# Fitting an antibody Fv to a peptidylprolyl isomerase

The target, a peptidylprolyl isomerase: MSLQIEVTQKGNGDREAKAGDNVSVHYRGALASNGEKFDASHDRSKPLAFKLGAGQAIQGWDQGISGMVVGEKRKLTIPPSLGYGNQKVGPIPAGSILGTNQTVIPV

The starting antibody Fv: VH: QVQLKESGPGLVAPSQSLSITCTVSGFSLTSYYVHWVRQPPGKGLEWLGVIYSGGGTDYNSALMSRLSINRDNSKSQVFLKLNSLQTDDTAIYYCARMDKLFTASEGYWGQGTLVTVSA VL: DIQMTQSPASLSASVGETVTITCRASENVMFLLAWYQHKQGKSPQLLVYNISILAEGVPSRFSGSGSGTQFSLKINSLQPEDFGSYYCQHGYRSPYTFGGGTKLEIK

Structure prediction before any mutation:
């Protein structure tokens, strides 16, 4: 299966996130198989900031966040090859398909 | 304010069990992971285990036959139990809020509690 | 288990110098690499997570870099408060082992 990208809310403005940009996101991550949450930035009341395309996050994020504008929300369905592969990482079982929802916010 | 505090027995004899309580405040155990880490005298940090926000656990493979982590969410407490103590289990024991996947930027640790295993 | 090998084990430097501490993982740990500072009599403190993202409140003279199996922590323009021990830790696969540590001392 390939990365699936669904825009769930239109963003504001015209500047798209691209590789090399520092981006700031609020997100929720869950297992696609059962909907069980494994992480959320809102639980910490703090967005995650990282450099897009720099391997500071899973490949599904580097690919799936590319092109987002501020305020846009996307749901990503991330195959294991673009996530954590066949390796259990924390509470995430080996071979998991990940469902993530994120929005880009102003830095 | 986010705080974690360990409470342990201080001195314990070999072959007995160690119980340490981590009492947390300022956050919900169902929203964060709590890790246990120890430091033996003159040595580095040793990861012991974690309880995830959903209640699942993972343990240091060298200790997993003797180690368990449990919690009581309503009391905001996490419990470490280490059975069949040996003298090399002497260490400062820490509980910490350290999210490995998407770590909290502040990283919160308890002050640590010394446990000495001696006859 | 993934072994984390830090070097050097100890390092002497003067205030104002720049130092680099390295960490080598026995397996690819992706981006799941953090650095901690541990001063005697205190609890450890998170400095860097996801290879290069500074934790809240950490001065910009700290920086992390690397990928996969090789990682570095760089401290520019050392200050008196920077002396102490430093540990890397991976978060890829349980057990989430620490490196052996690097003791940074005043020359």
């Amino acid at each position: 299966m390939s990365l699936q990208i669904e825009v769930t809310q239109k963003g504001n403005g015209d500047r798209e996130a691209k590789a090399g940009d520092n981006v700031s996101v609020h997100y929720r991550g869950a297992l696609a198989s059962n909907g069980e949450k494994f992480d959320a930035s809102h639980d910490r009341s703090k967005p995650l900031a990282f450099k897009l395309g720099a391997g500071q996050a899973i490949q599904g994020w580097d690919q799936g966040i590319s092109g987002m504008v501020v305020g846009e929300k996307r749901k990503l369905t991330i195959p294991p090859s673009l996530g954590y592969g066949n390796q259990k990482v924390g509470p995430i079982p080996a071979g998991s398909i990940l469902g993530t929802n994120q929005t880009v916010i102003p830095v | 304010q986010v705080q974690l505090k360990e409470s342990g027995p201080g001195l314990v004899a070999p072959s007995q069990s160690l119980s340490i309580t981590c009492t947390v405040s300022g956050f919900s155990l169902t929203s964060y992971y709590v890790h246990w880490v120890r430091q033996p005298p003159g040595k580095g940090l040793e990861w012991l285990g974690v309880i995830y926000s959903g209640g699942g656990t993972d343990y240091n493979s060298a200790l997993m036959s003797r180690l368990s982590i449990n919690r009581d969410n309503s009391k905001s407490q996490v419990f470490l139990k280490l059975n069949s103590l040996q003298t090399d289990d002497t260490a400062i024991y820490y509980c910490a809020r350290m999210d490995k996947l998407f770590t909290a930027s502040e990283g919160y640790w308890g002050q640590g509690t010394l446990v000495t295993v001696s006859a | 288990d993934i072994q984390m090998t830090q070097s050097p084990a100890s390092l002497s430097a003067s205030v104002g110098e720049t130092v680099t501490i390295t960490c080598r993982a026995s397996e690819n740990v992706m981006f799941l690499l953090a650095w901690y500072q541990h001063k005697q009599g205190k609890s450890p403190q998170l400095l860097v997570y996801n290879i290069s993202i500074l934790a809240e409140g950490v001065p910009s003279r700290f920086s992390g870099s690397g990928s996969g199996t090789q990682f570095s922590l760089k401290i520019n323009s050392l200050q008196p408060e920077d002396f102490g021990s430093y540990y890397c830790q991976h978060g890829y696969r349980s057990p989430y082992t620490f490196g052996g540590g690097t003791k940074l001392e005043i020359k």

The site centres on a hydrophobic pocket lined by target Y27, F38, I58, W61 and Y84. Around it lie a charged edge (D39, D43, R44, K46), a rim including L48, F50 and Q56, and a loop from Q87 to I92. The binder reaches into the pocket with CDR-H3.

Binder residues are marked VH or VL, and unmarked residues belong to the target. Numbering is sequential along each chain. All structures and outcomes here are computed predictions, plausible but untested by experiment. Each mutant is built on the current lead, initially the starting Fv, and compared with it.

## The pocket and its rim

VL F31 lies against Q56, A57, I58 and Y84, VL I53 meets F50 and Q56, and VH S105 grazes K46. What happens with VL F31A, VL I53L and VH S105Y together?

Prediction: The mutant ranks far worse. It cannot be placed reliably on the target, so its contacts are unknown. Losing the ring that covers the rim is one plausible cause.

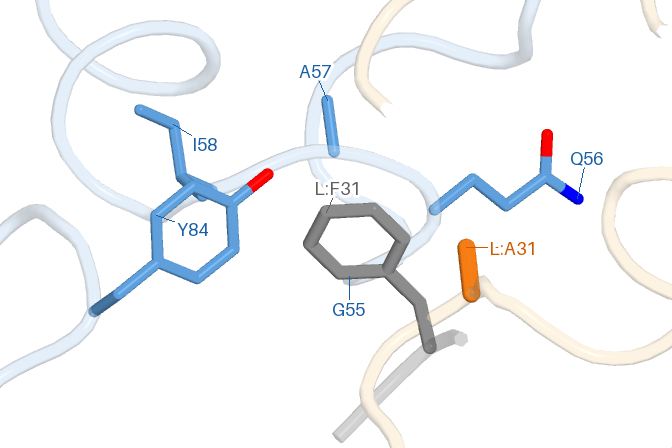
VL F31A beside target Q56, A57, I58 and Y84, with the old side chain gray, the new one orange and target residues blue. The close-ups each come from a single predicted structure, whose polar contacts are dashed; the description keeps to bonds found in a majority of the models.

VH L101 touches V89, P91 and I92, while VH F102 sits among Y27, F38, D39 and W61. How does the pocket take VH L101P and VH F102M?

Prediction: Predicted binding is improved, and both swaps carry forward. The proline contacts F38 and I92, and its backbone hydrogen-bonds to Y84. The methionine keeps the ring's partners, adding I58 and a backbone hydrogen bond to D39. Proline may steady the loop while flexible methionine adapts to the cavity.

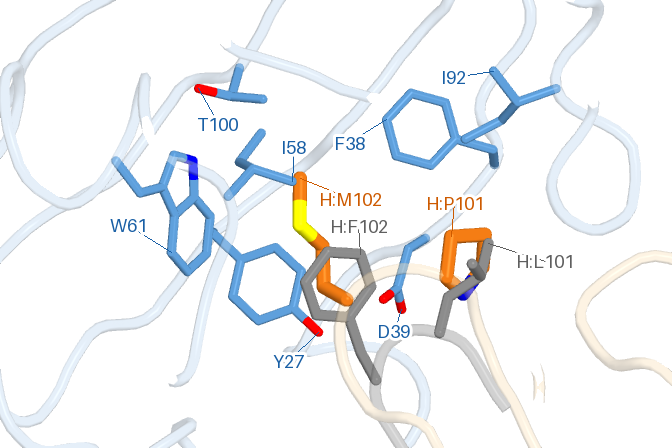
VH L101P and VH F102M with target Y27, F38, D39, I58, W61 and I92.

VH K100 rests on D39 and forms a salt bridge with D43, VL S52 hydrogen-bonds to Q56, and VH M98 has no lasting target contact. What follows from VH M98G, VH K100G and VL S52A?

Prediction: This mutant ranks better and becomes the current lead. Both polar links disappear, as do hydrogen bonds from VH Y32 and VH Y33, while VH D99 gains contact with R44. The contacts hardly explain the gain; perhaps the glycines let CDR-H3 settle with less strain.

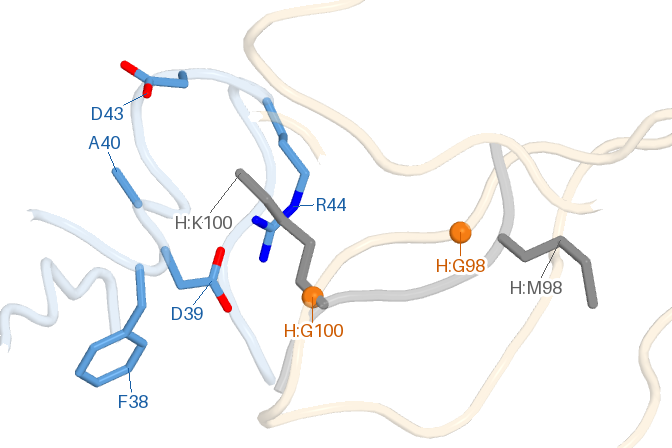
VH M98G and VH K100G near target D39, D43 and R44.

VH M102 now contacts Y27, I58 and W61, and VH Y52 covers G90 and P91. What do VH M102W and VH Y52D do?

Prediction: The mutant is predicted to bind far worse. Tryptophan touches more of the pocket and hydrogen-bonds to D39, but aspartate leaves G90 and P91, and VL Y92 loses V89. A fuller pocket may come at the expense of the hold on the neighbouring loop.

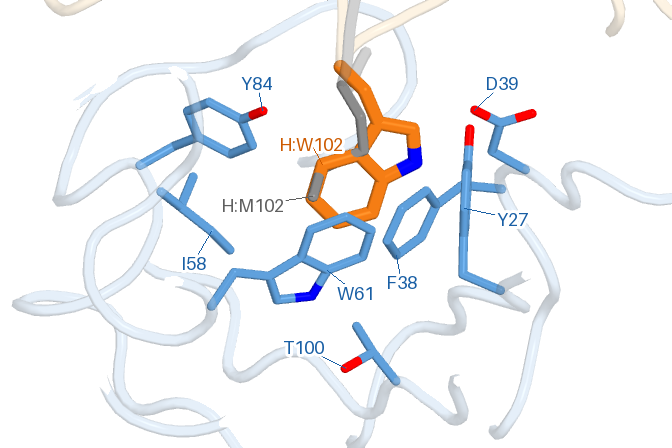
VH M102W among target Y27, F38, D39, I58 and W61.

VL F31 spans the rim from Q56 to Y84, and VL Y96 hydrogen-bonds to the G90 backbone. How do VL F31R and VL Y96P fare?

Prediction: The predicted effect is strongly negative. Arginine turns to the backbones of A54 and G55, proline makes no stable contact, and VL M30 loses Y84. The new hydrogen bonds seem a poor substitute for a ring covering nonpolar surface.

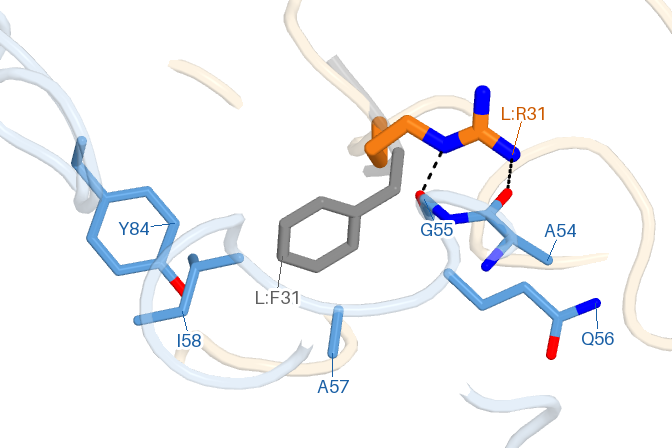
VL F31R near target A54, G55, Q56 and Y84.

## The flanking loops

VH Y52 lies over G90 and P91, and VL Y92 over Q87 and V89. What if these tyrosines change through VH Y52V and VL Y92S?

Prediction: The pair ranks worse. Serine hydrogen-bonds to Q87, but valine falls short of the target, and VH Y33 loses P91. This loop probably suits broad side chains that can lie across it.

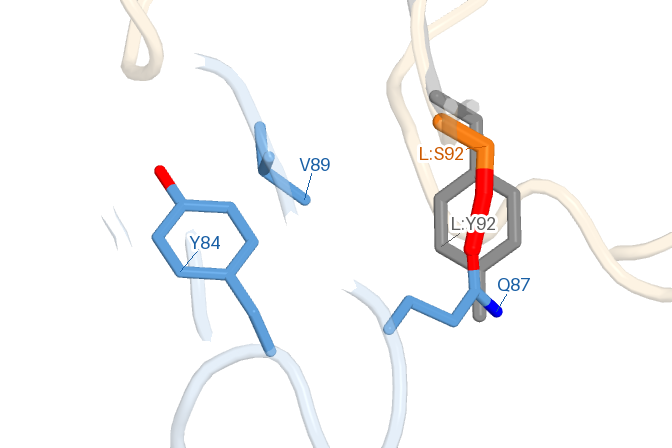
VL Y92S beside target Y84, Q87 and V89.

VL N50 hydrogen-bonds to the Q56 backbone, and VL L32 brushes Y84 and V89. What comes of VL N50Q with VL L32I?

Prediction: Predicted binding is reduced. Both new residues keep the old contacts, which leaves the drop unexplained. Even chemically similar side chains differ in length and branching.

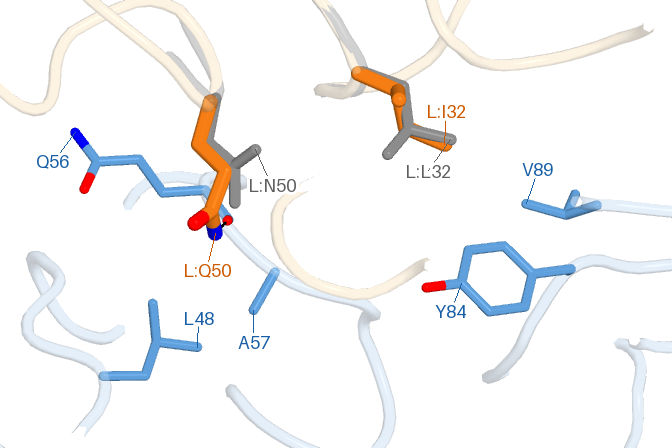
VL N50Q and VL L32I near target Q56, Y84 and V89.

VH Y33 touches P91, VL F31 covers the rim and Y84, and VL Y92 meets Q87 and V89. Where do VH Y33G, VL F31L and VL Y92F leave the design?

Prediction: It ranks far worse. Phenylalanine preserves the tyrosine's contacts, but glycine gives up P91 and leucine misses Y84. The removed rings are the likelier cause, though their effects cannot be separated.

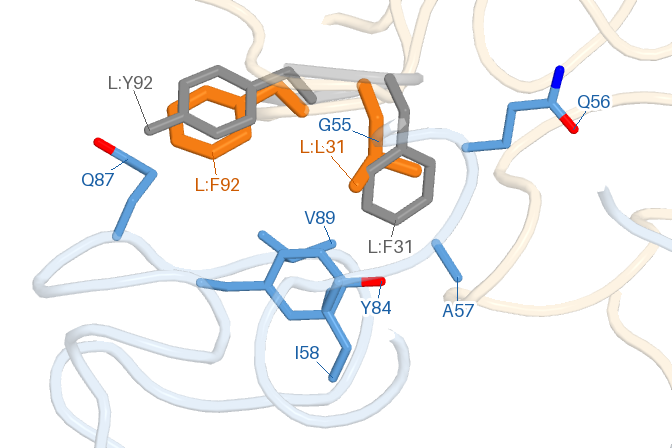
VL F31L and VL Y92F with target Q56, I58, Y84, Q87 and V89.

## The pocket mouth around Y84

VH G100 only skims D39, while VH Y52 rests on G90 and P91. What is the effect of VH G100Y with VH Y52M?

Prediction: This mutant is predicted to bind worse. Methionine retains the loop contacts, and the new tyrosine reaches from F38 to I92 and hydrogen-bonds to Y84. However, VH P101 loses F38, D39 and its own bond to Y84, suggesting that the ring displaces a well-seated neighbour.

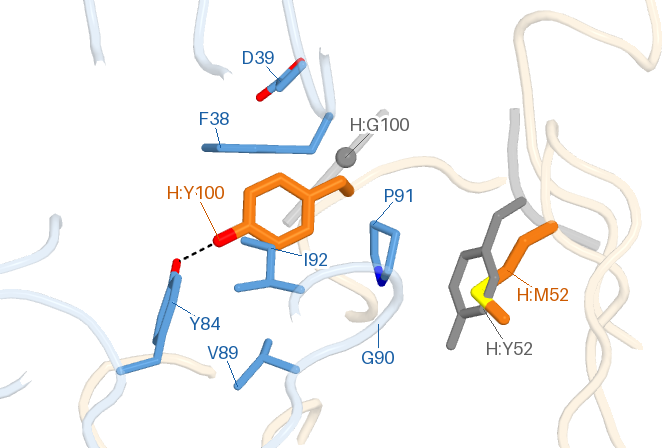
VH G100Y and VH Y52M with target F38, Y84, G90, P91 and I92.

VH P101 contacts F38, D39 and I92 and bonds to Y84 through its backbone; VL R93 leans on Q87. How do VH P101I and VL R93P compare?

Prediction: The predicted effect is negative. Isoleucine adds V89 and a backbone hydrogen bond to D39, and VL P93 still meets Q87. The contacts show no clear cause, but removing one proline and adding another could change the shapes these loops prefer.

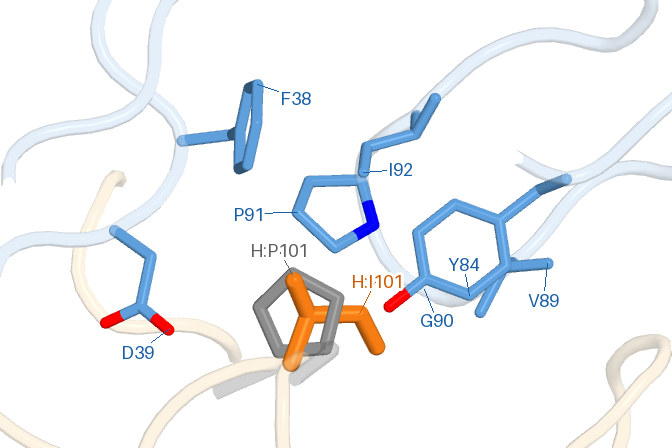
VH P101I among target F38, D39, Y84, V89 and I92.

VL F31 sits on Q56, A57, I58 and Y84, and VL Y96 bonds to the G90 backbone. What about VL F31H with VL Y96A?

Prediction: Predicted binding is essentially unchanged, and the current lead stays. Histidine keeps the same rim partners, while alanine gives up G90. A flat ring appears to be what the rim needs, and the G90 bond looks dispensable.

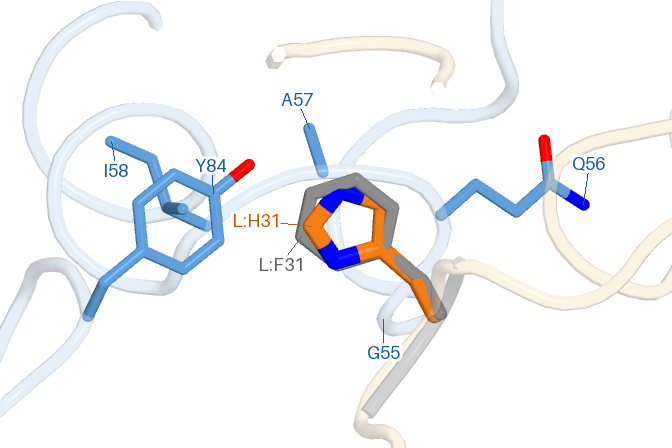
VL F31H against target Q56, A57, I58 and Y84.

VH Y52 covers G90 and P91, VL Y92 covers Q87 and V89, and VL N50 bonds to the Q56 backbone. What do the charged swaps VH Y52R, VL Y92R and VL N50D bring?

Prediction: The mutant ranks far worse, and no dependable binding arrangement emerges. The arginines may be repelled near K88, and aspartate cannot donate a hydrogen bond as asparagine can, but these reasons are conjecture.

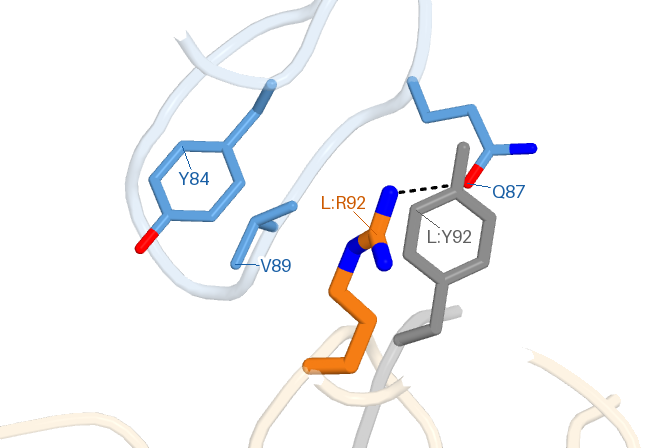
VL Y92R with target Y84, Q87 and V89.

VH P101 sits against F38, D39 and I92, VL I53 against F50 and Q56, and VL Y96 bonds to G90. How does the Fv respond to VH P101T, VL I53T and VL Y96F?

Prediction: It is predicted to bind worse. VH T101 makes backbone bonds to D39 and Y84 but trades F38 for V89 and P91. VL T53 bonds to the A49 backbone, VL F96 just reaches G90, and VL N50 loses its bond to Q56. Reduced nonpolar contact with F38 and F50 may outweigh the polar gains.

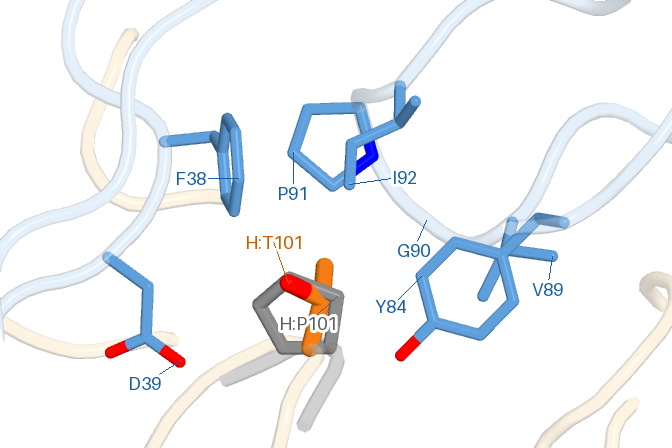
VH P101T near target F38, D39, Y84, V89 and P91.

## The charged edges

VH G100 grazes D39, VH T103 touches L48, and VL Y92 lies on Q87 and V89. What results from VH G100D, VH T103Y and VL Y92Q?

Prediction: Predicted binding is greatly reduced. Aspartate hydrogen-bonds to Y27 and the A40 backbone but sits close to the negative D39. The new tyrosine reaches R44, which VH Y32 and VH D99 no longer rest on, and glutamine scarcely meets the loop. Charge repulsion and lost packing probably both contribute.

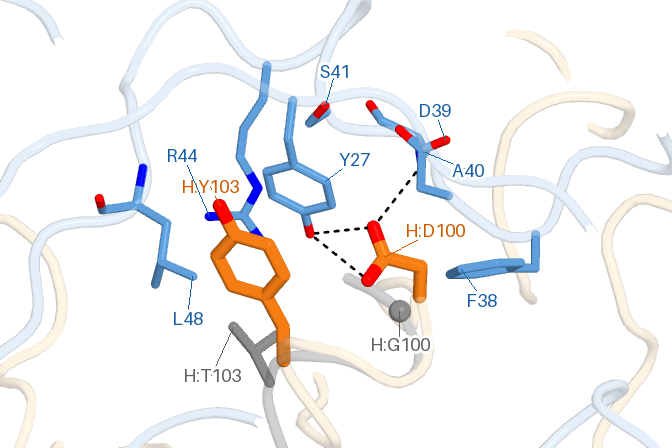
VH G100D and VH T103Y with target Y27, D39, R44 and L48.

VH Y32 rests on R44, and VL Y96 bonds to the G90 backbone. What happens with VH Y32T and VL Y96L?

Prediction: The predicted effect is positive, and both swaps join the current lead. Threonine keeps R44, while leucine has no lasting target contact. VH S31 regains D43, and VH Y33 again bonds to the F38 backbone. CDR-H1 may sit more comfortably, though neither swap can be credited alone.

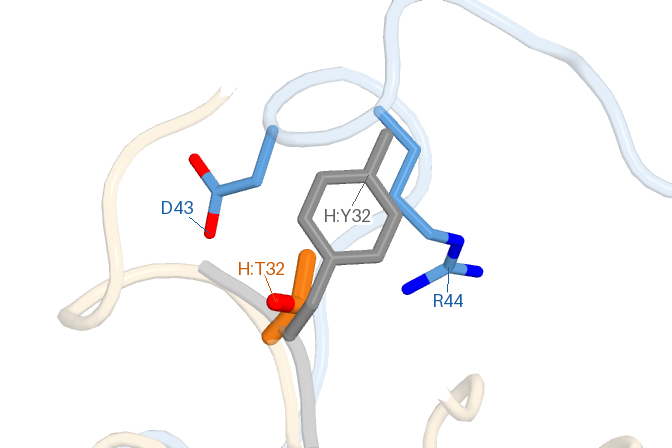
VH Y32T beside target D43 and R44.

VH R97 makes only glancing contact with R44, as VL G91 does with V89. How do VH R97Q and VL G91L fare?

Prediction: The mutant ranks about the same and is not kept. Glutamine stays off the target, and leucine still only brushes V89. VH M102 and VH T103 gain hydrogen bonds to D39 and R44 respectively, without evident benefit. These peripheral positions seem tolerant.

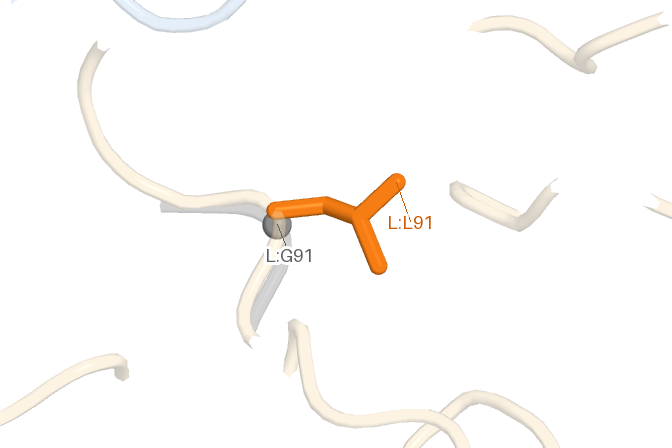
VL G91L, with no target residue near enough to be drawn.

VH D58 forms a salt bridge with K88, and VL R93 lies along Q87. What follows from VH D58W and VL R93E?

Prediction: The pair is predicted to bind far worse. Tryptophan touches K88 but cannot pair with its charge, glutamate hydrogen-bonds to Q87, and VL Y49 loses L48. The missing salt bridge is a plausible cause.

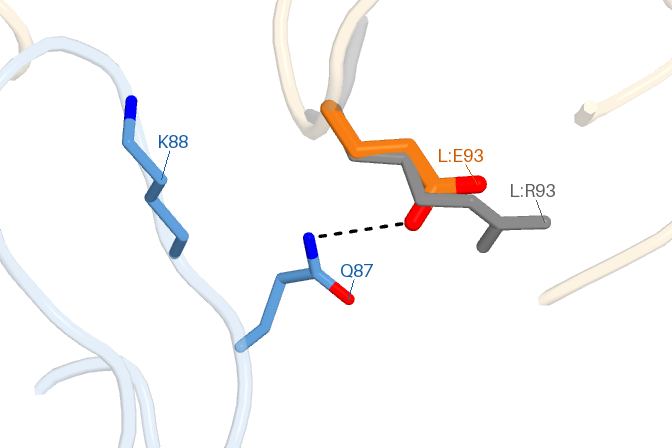
VL R93E beside target Q87 and K88.

## The whole interface

The best design ranks far better than the start and has a confidently modelled interface. It carries VH Y32T, VH M98G, VH K100G, VH L101P, VH F102M, VL S52A and VL Y96L.

Its sequence: VH: QVQLKESGPGLVAPSQSLSITCTVSGFSLTSTYVHWVRQPPGKGLEWLGVIYSGGGTDYNSALMSRLSINRDNSKSQVFLKLNSLQTDDTAIYYCARGDGPMTASEGYWGQGTLVTVSA VL: DIQMTQSPASLSASVGETVTITCRASENVMFLLAWYQHKQGKSPQLLVYNIAILAEGVPSRFSGSGSGTQFSLKINSLQPEDFGSYYCQHGYRSPLTFGGGTKLEIK

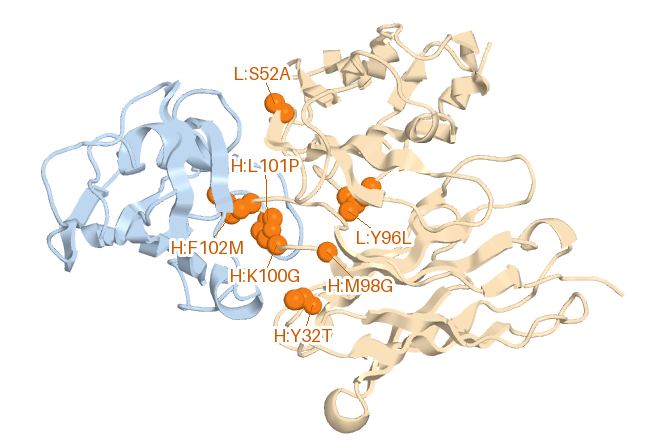
The final complex, with the target pale blue, the binder pale orange and side chains that differ from the start as orange spheres.

What does this target want from a binder? Every mutant combines swaps, so the preferences at single positions are inferences.

In the pocket, the predictions favor proline at VH 101, against F38, Y84 and I92, and flexible, nonpolar methionine at VH 102, against Y27, I58 and W61. Glycines at VH 98 and VH 100 appear to suit this loop.

Around the pocket they favor flat rings: phenylalanine or histidine at VL 31 on the rim, and tyrosines at VH 33, VH 52 and VL 92 on the Q87 to I92 loop. They also support keeping VH D58 opposite K88, VL N50 at the Q56 backbone and nonpolar VL I53 against F50. VH 32 and VL 96 can do without their rings.

The predictions argue against stripping the other aromatic residues or replacing them with charges, placing an acid beside D39, and crowding the pocket at VH 100 or VH 102. Added contacts and hydrogen bonds often accompany a worse rank here, so a swap is best judged by whether its neighbours stay seated too.